# Nanobody substitutions against PqqD

The target was coenzyme PQQ synthesis protein D (PqqD) from *Lachnobacterium bovis*.

Target sequence: MFKKHKSSFNYVDYIPSHNPKYKWDKKEKDSNELVTIYIERKNLSDKFAQRFFKKPKVTNVDLDKFGSFVWLKVDGKKTIYEIGKEIKKEYGESVEPLYERLATFIEILRKNQFVKLEKSIKN

Starting nanobody, numbered sequentially along the chain: QVQLQESGGGLVQAGGSLRLSCAASGRTSRLKETGWFRQAPGKEREFVTAIIAFAGITNYADSVKGRFTISRDNAKNTAYLQMNSLKPEDTAVYYCAGSKKDTITDLWELSYWGQGTQVTVSS

Predicted complex (target, then binder):
Amino acid sequence: MFKKHKSSFNYVDYIPSHNPKYKWDKKEKDSNELVTIYIERKNLSDKFAQRFFKKPKVTNVDLDKFGSFVWLKVDGKKTIYEIGKEIKKEYGESVEPLYERLATFIEILRKNQFVKLEKSIKN
Amino acid sequence: QVQLQESGGGLVQAGGSLRLSCAASGRTSRLKETGWFRQAPGKEREFVTAIIAFAGITNYADSVKGRFTISRDNAKNTAYLQMNSLKPEDTAVYYCAGSKKDTITDLWELSYWGQGTQVTVSS
Repeated sequence: MFKKHKSSFNYVDYIPSHNPKYKWDKKEKDSNELVTIYIERKNLSDKFAQRFFKKPKVTNVDLDKFGSFVWLKVDGKKTIYEIGKEIKKEYGESVEPLYERLATFIEILRKNQFVKLEKSIKN
Repeated sequence: QVQLQESGGGLVQAGGSLRLSCAASGRTSRLKETGWFRQAPGKEREFVTAIIAFAGITNYADSVKGRFTISRDNAKNTAYLQMNSLKPEDTAVYYCAGSKKDTITDLWELSYWGQGTQVTVSS
């Protein structure tokens, strides 16, 4: 029998994955891996605006220690909840309130299209 | 409805350091991104750096990367620009700017501006 009722769904049950449109790299600094995401604006109207308004054509986005750790744990397989458990293991109490920070950070990444969210298949 | 106030400008010798502050007041919950622009005499205003509130996501103009650091004290609604290894070319009026958006790729939607603070770097 097909089970039809909709589950209550918590944001931390989503599975984030990197958007392949955006290239990125990592660099070790002081025993931390720090991530840079590369954004290139190639739109013709953007090029006209850059010429007349002196706006940057390419933007490098640097993530701090926490954001870089989160980014590197995003793999298209783990839920946000599971990523949170890894953060807690690495940082302990120093990251509290953990899931508020994590959810806020992931949502900003989603709004900027750096990650995509998929529902986990759980009942 | 958001007011931005810069402070910390002044005269400094080449190789020196300054820290600029940008205090936000008013409806600060609308302030999602804060950044710095600068304008030297006879030149167009140019982007220096920006930070997304509560996420620690930053970007820098190539000319200042490695020398300038943006940070934010969320409890005080204040952004800081630490400027190290200053050069005469850094001489400009520095403007704090803010956005209602946390979409980094849309730099055209800066809604709030401060009055500017002069930074002069002598050789």

All structures and binding effects here, however plausible, were computed rather than measured.

## Design 1: T58K

Binder Thr58, in CDR2, hydrogen-bonded to the backbone of target Asp62. When lysine was put in its place, predicted affinity fell. The variant could not be placed reliably on the target, so no contacts explained the loss, and the starting sequence remained the parent.

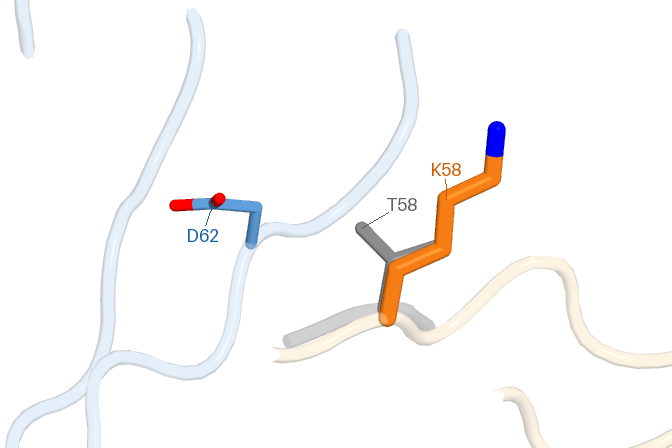
T58K beside target Asp62, with the old side chain in gray, the new one in orange and the target in blue. Each close-up shows one of several predicted models, with close polar atoms joined by dashes; the text counts only contacts that most of the models share.

## Design 2: T58V

Valine kept the branched shape of binder Thr58, the partner of target Asp62, but removed its hydroxyl. The change hurt predicted binding and was dropped. No trustworthy complex emerged, though the hydroxyl may have helped secure this parent against the target backbone.

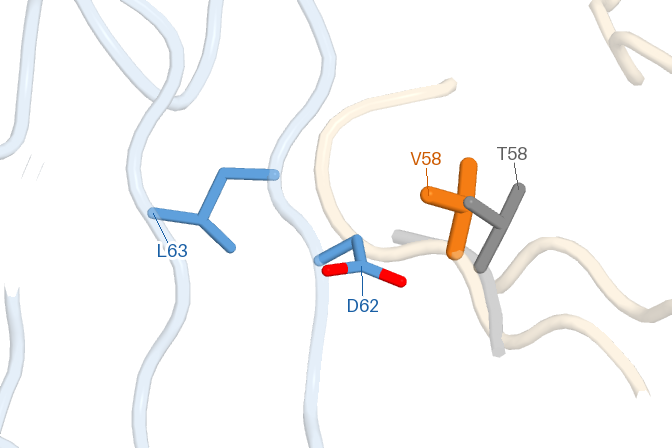
T58V with target Asp62 and Leu63.

## Design 3: I104S

Binder Ile104, in CDR3, lay against target Val61, Asn112 and Phe114, and its backbone hydrogen-bonded to Asn112. With serine there, the binder was predicted to underperform the parent by a wide margin. Its placement was uncertain, but a small polar side chain probably left a largely hydrophobic patch uncovered. Isoleucine stayed.

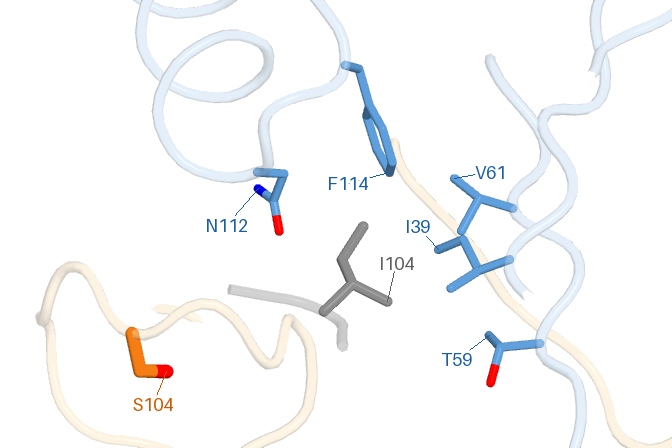
I104S laid onto the parent's pose, with target Ile39, Thr59, Val61, Asn112 and Phe114.

## Design 4: T105W

Binder Thr105, in CDR3, made a hydrogen bond from its backbone to target Arg41. What tryptophan did, basically, was leave predicted binding as it was. The ring rested on target Val61, and binder Ala55 gained contact with target Phe105, but the Arg41 bond was gone. These changes may have cancelled out, and the substitution was not kept.

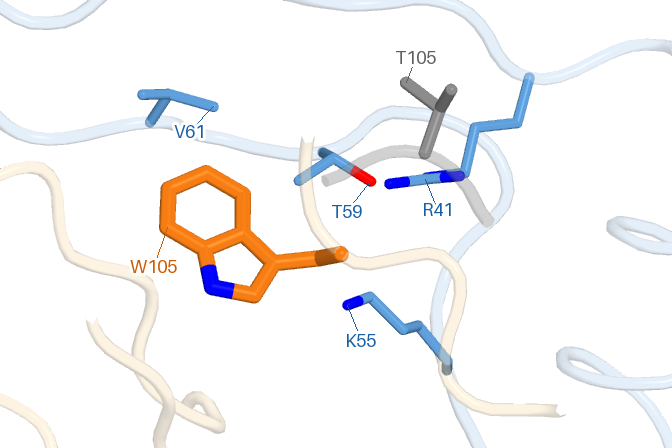
T105W with the parent laid onto the new pose, near target Arg41, Lys55, Thr59 and Val61.

## Design 5: F54H

Binder Phe54, in CDR2, only grazed target Thr104. Histidine was evaluated there, and the computed effect on binding was neutral. It made the same glancing contact, suggesting that neither ring contributed much. The parent was unchanged.

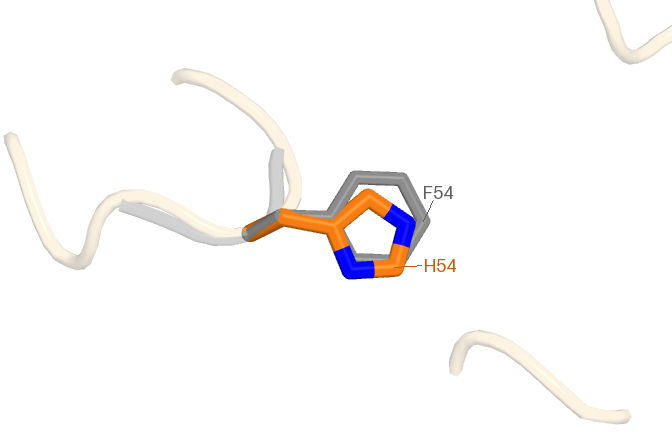
F54H, with no target residue close enough to be drawn.

## Design 6: T103I

Binder Thr103, in CDR3, had marginal contact with target Asn112. When isoleucine went in, predicted affinity held. It also just brushed Asn112, so the extra hydrophobic surface apparently found nothing to cover. Threonine was retained.

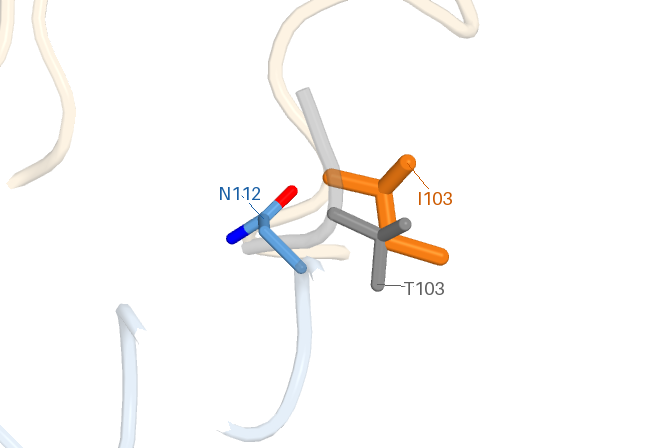
T103I next to target Asn112.

## Design 7: I57Y

Binder Ile57, in CDR2, nestled among target Val61, Leu63 and Phe105. The change to tyrosine hurt predicted binding badly and was discarded. No dependable pose was found; a long, rigid ring with a polar tip was probably too much for this hydrophobic site.

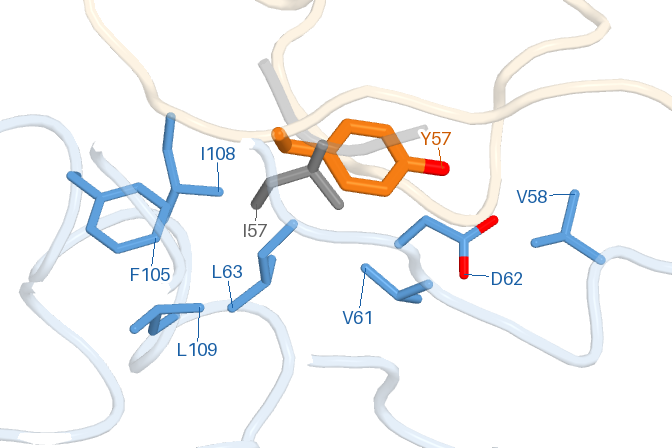
I57Y among target residues including Val61, Leu63, Phe105 and Ile108.

## Design 8: G56N

Binder Gly56, in CDR2, sat just within reach of target Asp62, Leu63 and Asp64. Asparagine was assessed there, and the binder outperformed the parent in predicted binding.

Asn56 lay against target Asp64 and hydrogen-bonded to it. Binder Ala55 also gained contact with target Phe105 and Ile108, and binder Leu107 with target Val58. An amide can donate a hydrogen bond to a carboxylate, and this link may have steadied the loop beside the hydrophobic patch. G56N was carried forward.

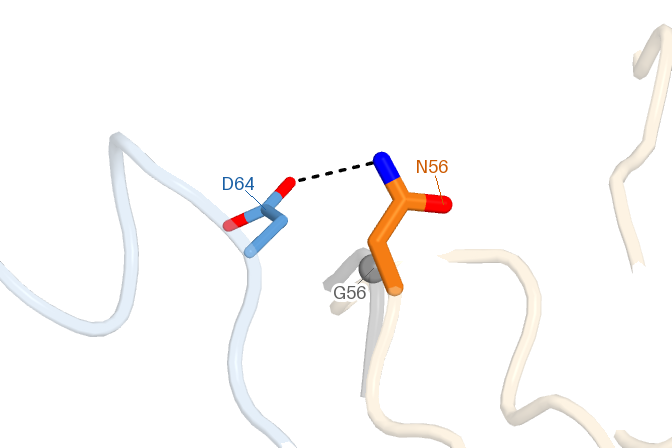
G56N beside target Asp64.

## Design 9: N59G

Binder Asn59, in CDR2, formed hydrogen bonds with target Asn60, including to its backbone. What glycine did here was boost predicted binding.

Gly59 scarcely reached Asn60, but contacts changed elsewhere. Binder Phe47 met target Val58, binder Lys65 hydrogen-bonded to target Asn60, and binder Thr103 met target Lys111, while binder Ile104 left target Phe114. Removing the side chain may have let the surfaces settle into a fit worth more than the lost bonds. N59G joined G56N in the parent.

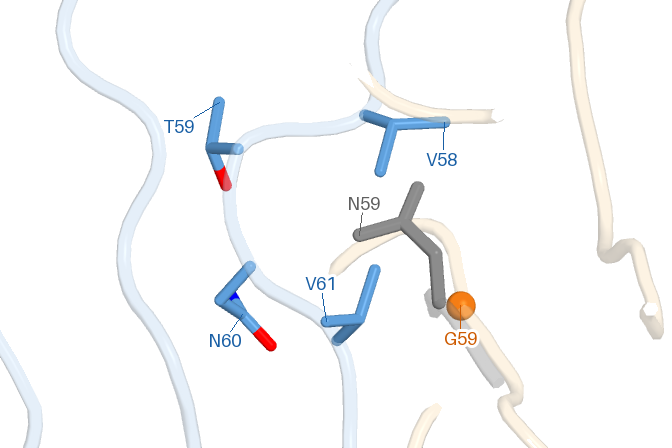
N59G with target Val58, Thr59, Asn60 and Val61.

## Design 10: I57L

Binder Ile57 still contacted target Val61, Leu63 and Phe105. Its isomer leucine was evaluated, and the prediction was unfavorable. Leu57 kept Val61 and Leu63 but traded Phe105 for target Leu109, and binder Ile104 lost target Val61. Since size and hydrophobicity were similar, the position of the branch probably mattered. Isoleucine stayed.

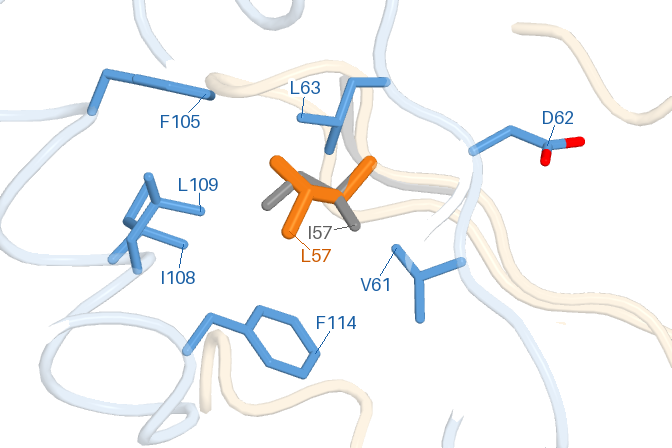
I57L among target residues including Val61, Leu63, Phe105 and Leu109.

## Design 11: I57Y

Tyrosine again replaced binder Ile57 against target Val61, Leu63 and Phe105, now alongside Asn56 and Gly59 in the binder. When it went in, predicted affinity fell steeply. Once more there was no reliable complex, suggesting that the neighboring substitutions had made no room for the ring. The parent stood.

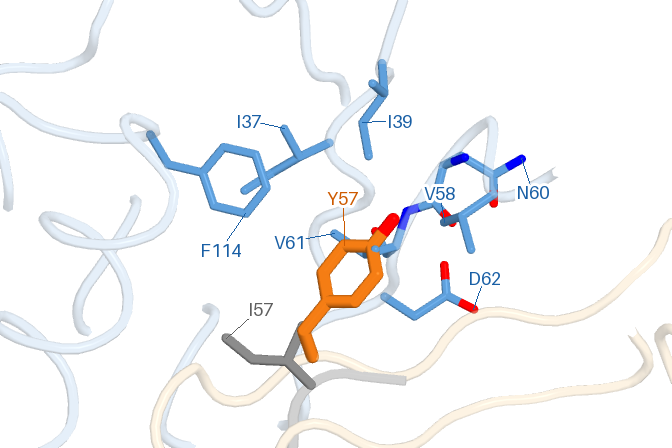
I57Y laid onto the parent's pose, with target residues including Ile37, Ile39, Val61 and Phe114.

## Design 12: T58D

In this parent, binder Thr58 shared a backbone-to-backbone hydrogen bond with target Asp62. The change to aspartate severely hurt predicted binding and was dropped. The pose was too uncertain to interpret, although repulsion between neighboring carboxylates was a plausible cause.

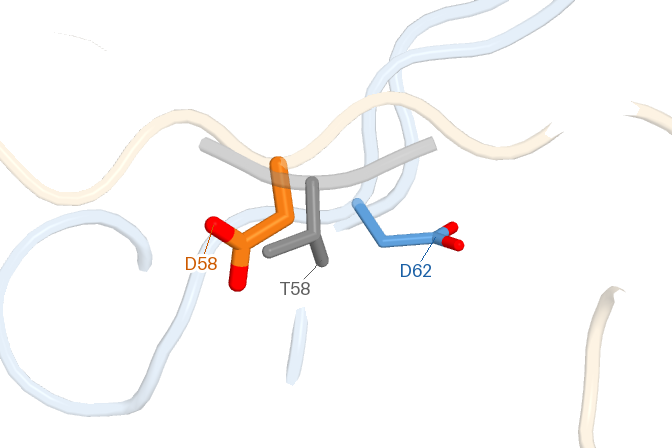
T58D beside target Asp62.

## Design 13: A55G

Binder Ala55, in CDR2, rested on target Phe105 and Ile108. Glycine was assessed, and the binder was predicted to perform like the parent. Gly55 only skimmed target Asp64 and Phe105, and binder Ile57 and Ile104 both lost target Val61. Binder Phe54, however, settled against target Arg101, Thr104 and Phe105, perhaps making up the difference. Alanine was retained.

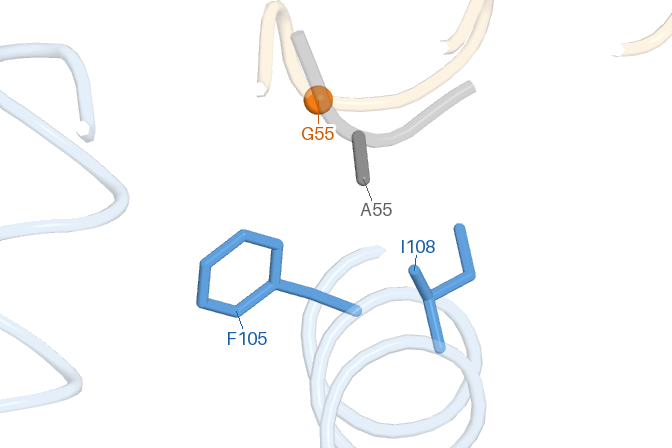
A55G with target Phe105 and Ile108.

## Design 14: F54V

Binder Phe54 made faint contact with target Thr104 and Ile108. Valine essentially left predicted binding where it was, although it sat more snugly on Thr104. Together with the histidine result, this suggested a tolerant position with no need for a ring. The substitution was not kept.

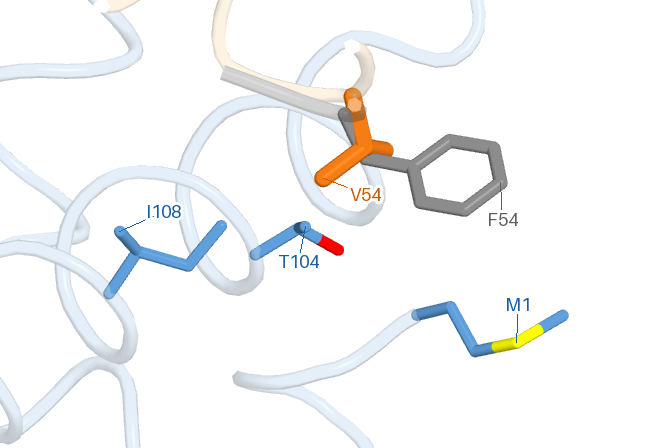
F54V with target Met1, Thr104 and Ile108.

## Design 15: W108D

Binder Trp108, in CDR3, only brushed target Pro56 in this parent. Aspartate was evaluated, and the predicted effect was neutral. Asp108 lay against target Lys55 and formed a salt bridge with it, but the cost of stripping water from the charges may have offset their attraction. Tryptophan stayed.

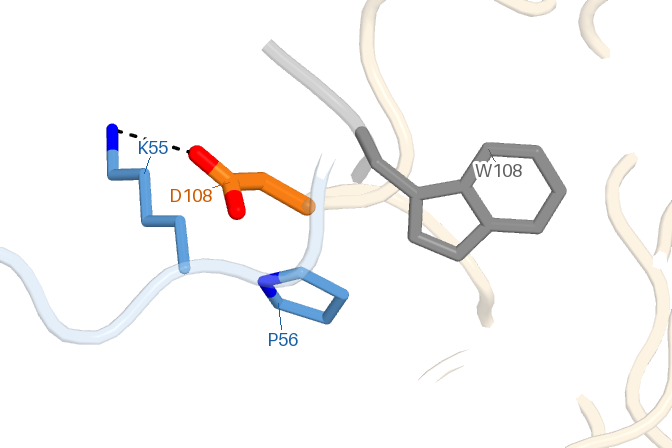
W108D with target Lys55 and Pro56.

## Design 16: I104D

Binder Ile104 touched target Val61 and kept its backbone hydrogen bond to target Asn112. When aspartate was put there, predicted affinity dropped sharply, and no credible pose remained. As with serine, the likely problem was a polar group facing a hydrophobic surface, this time with a charge to bury. The parent was kept.

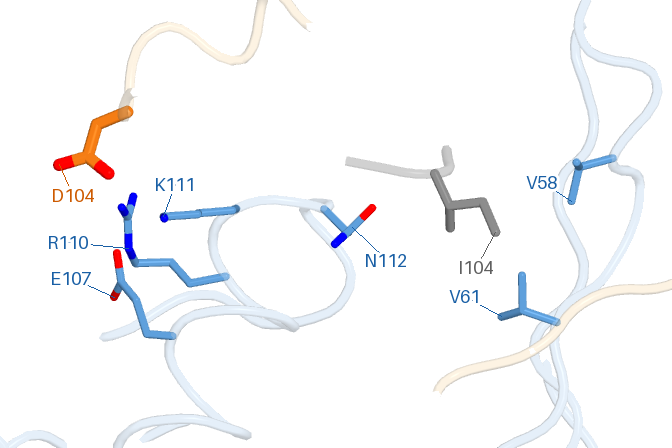
I104D laid onto the parent's pose, with target residues including Val58, Val61, Lys111 and Asn112.

## Design 17: T58K

Lysine again replaced binder Thr58, the backbone partner of target Asp62, now in the parent carrying G56N and N59G. The change helped predicted binding and was kept.

Lys58 preserved the backbone bond, with no salt bridge of its own, and the binder shifted on the target. Its framework residues Phe37 and Arg45 met target Phe53, and Arg45 paired backbones with target Lys54. Contacts were lost between binder Phe47 and target Val58, binder Ile57 and target Val61, and the hydrogen bond from binder Lys65 to target Asn60 also went.

The gain probably came from the shifted pose. Because the same substitution had been unfavorable in design 1, its benefit appeared to depend on G56N, N59G or both.

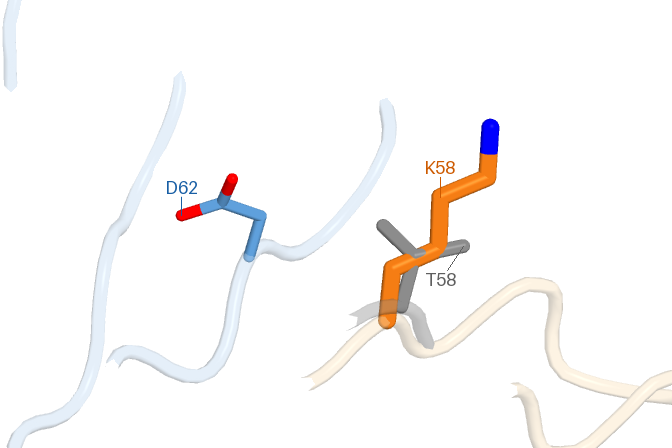
T58K with target Asp62.

## The final design

The best design combined G56N, T58K and N59G, all in CDR2. It was predicted to bind far better than the starting nanobody, and its interface was modelled with confidence.

Final sequence: QVQLQESGGGLVQAGGSLRLSCAASGRTSRLKETGWFRQAPGKEREFVTAIIAFANIKGYADSVKGRFTISRDNAKNTAYLQMNSLKPEDTAVYYCAGSKKDTITDLWELSYWGQGTQVTVSS

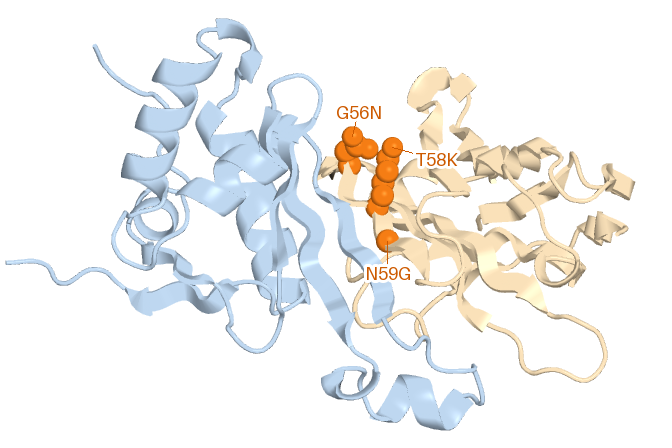
The final complex, with the target in pale blue, the binder in pale orange and the side chains that differ from the start as orange spheres.

## What this target wants from a binder

The predictions favored isoleucine at binder positions 57 and 104. In the final complex, Ile57 covered target Leu63 and Phe105, while Ile104 touched target Phe114 and bonded through its backbone to target Asn112.

Around Ile57, they favored asparagine at binder position 56 to hydrogen-bond with target Asp64, glycine at 59 and, with those in place, lysine at 58. Backbone pairing ran from binder Lys58, Tyr60 and Asp62 to target Asp62, Asn60 and Val58, respectively. Salt bridges joined binder Lys65 to target Asp62 and binder Asp102 to target Lys111, and the framework gathered around target Phe53, though no substitution tested those side chains directly.

The predictions argued against tyrosine or even leucine at binder position 57, serine or aspartate at 104, and aspartate or valine at 58, the last tried only in the starting sequence. The substitutions tried at 54, 55, 103, 105 and 108 made little predicted difference, even when they added a contact or a salt bridge.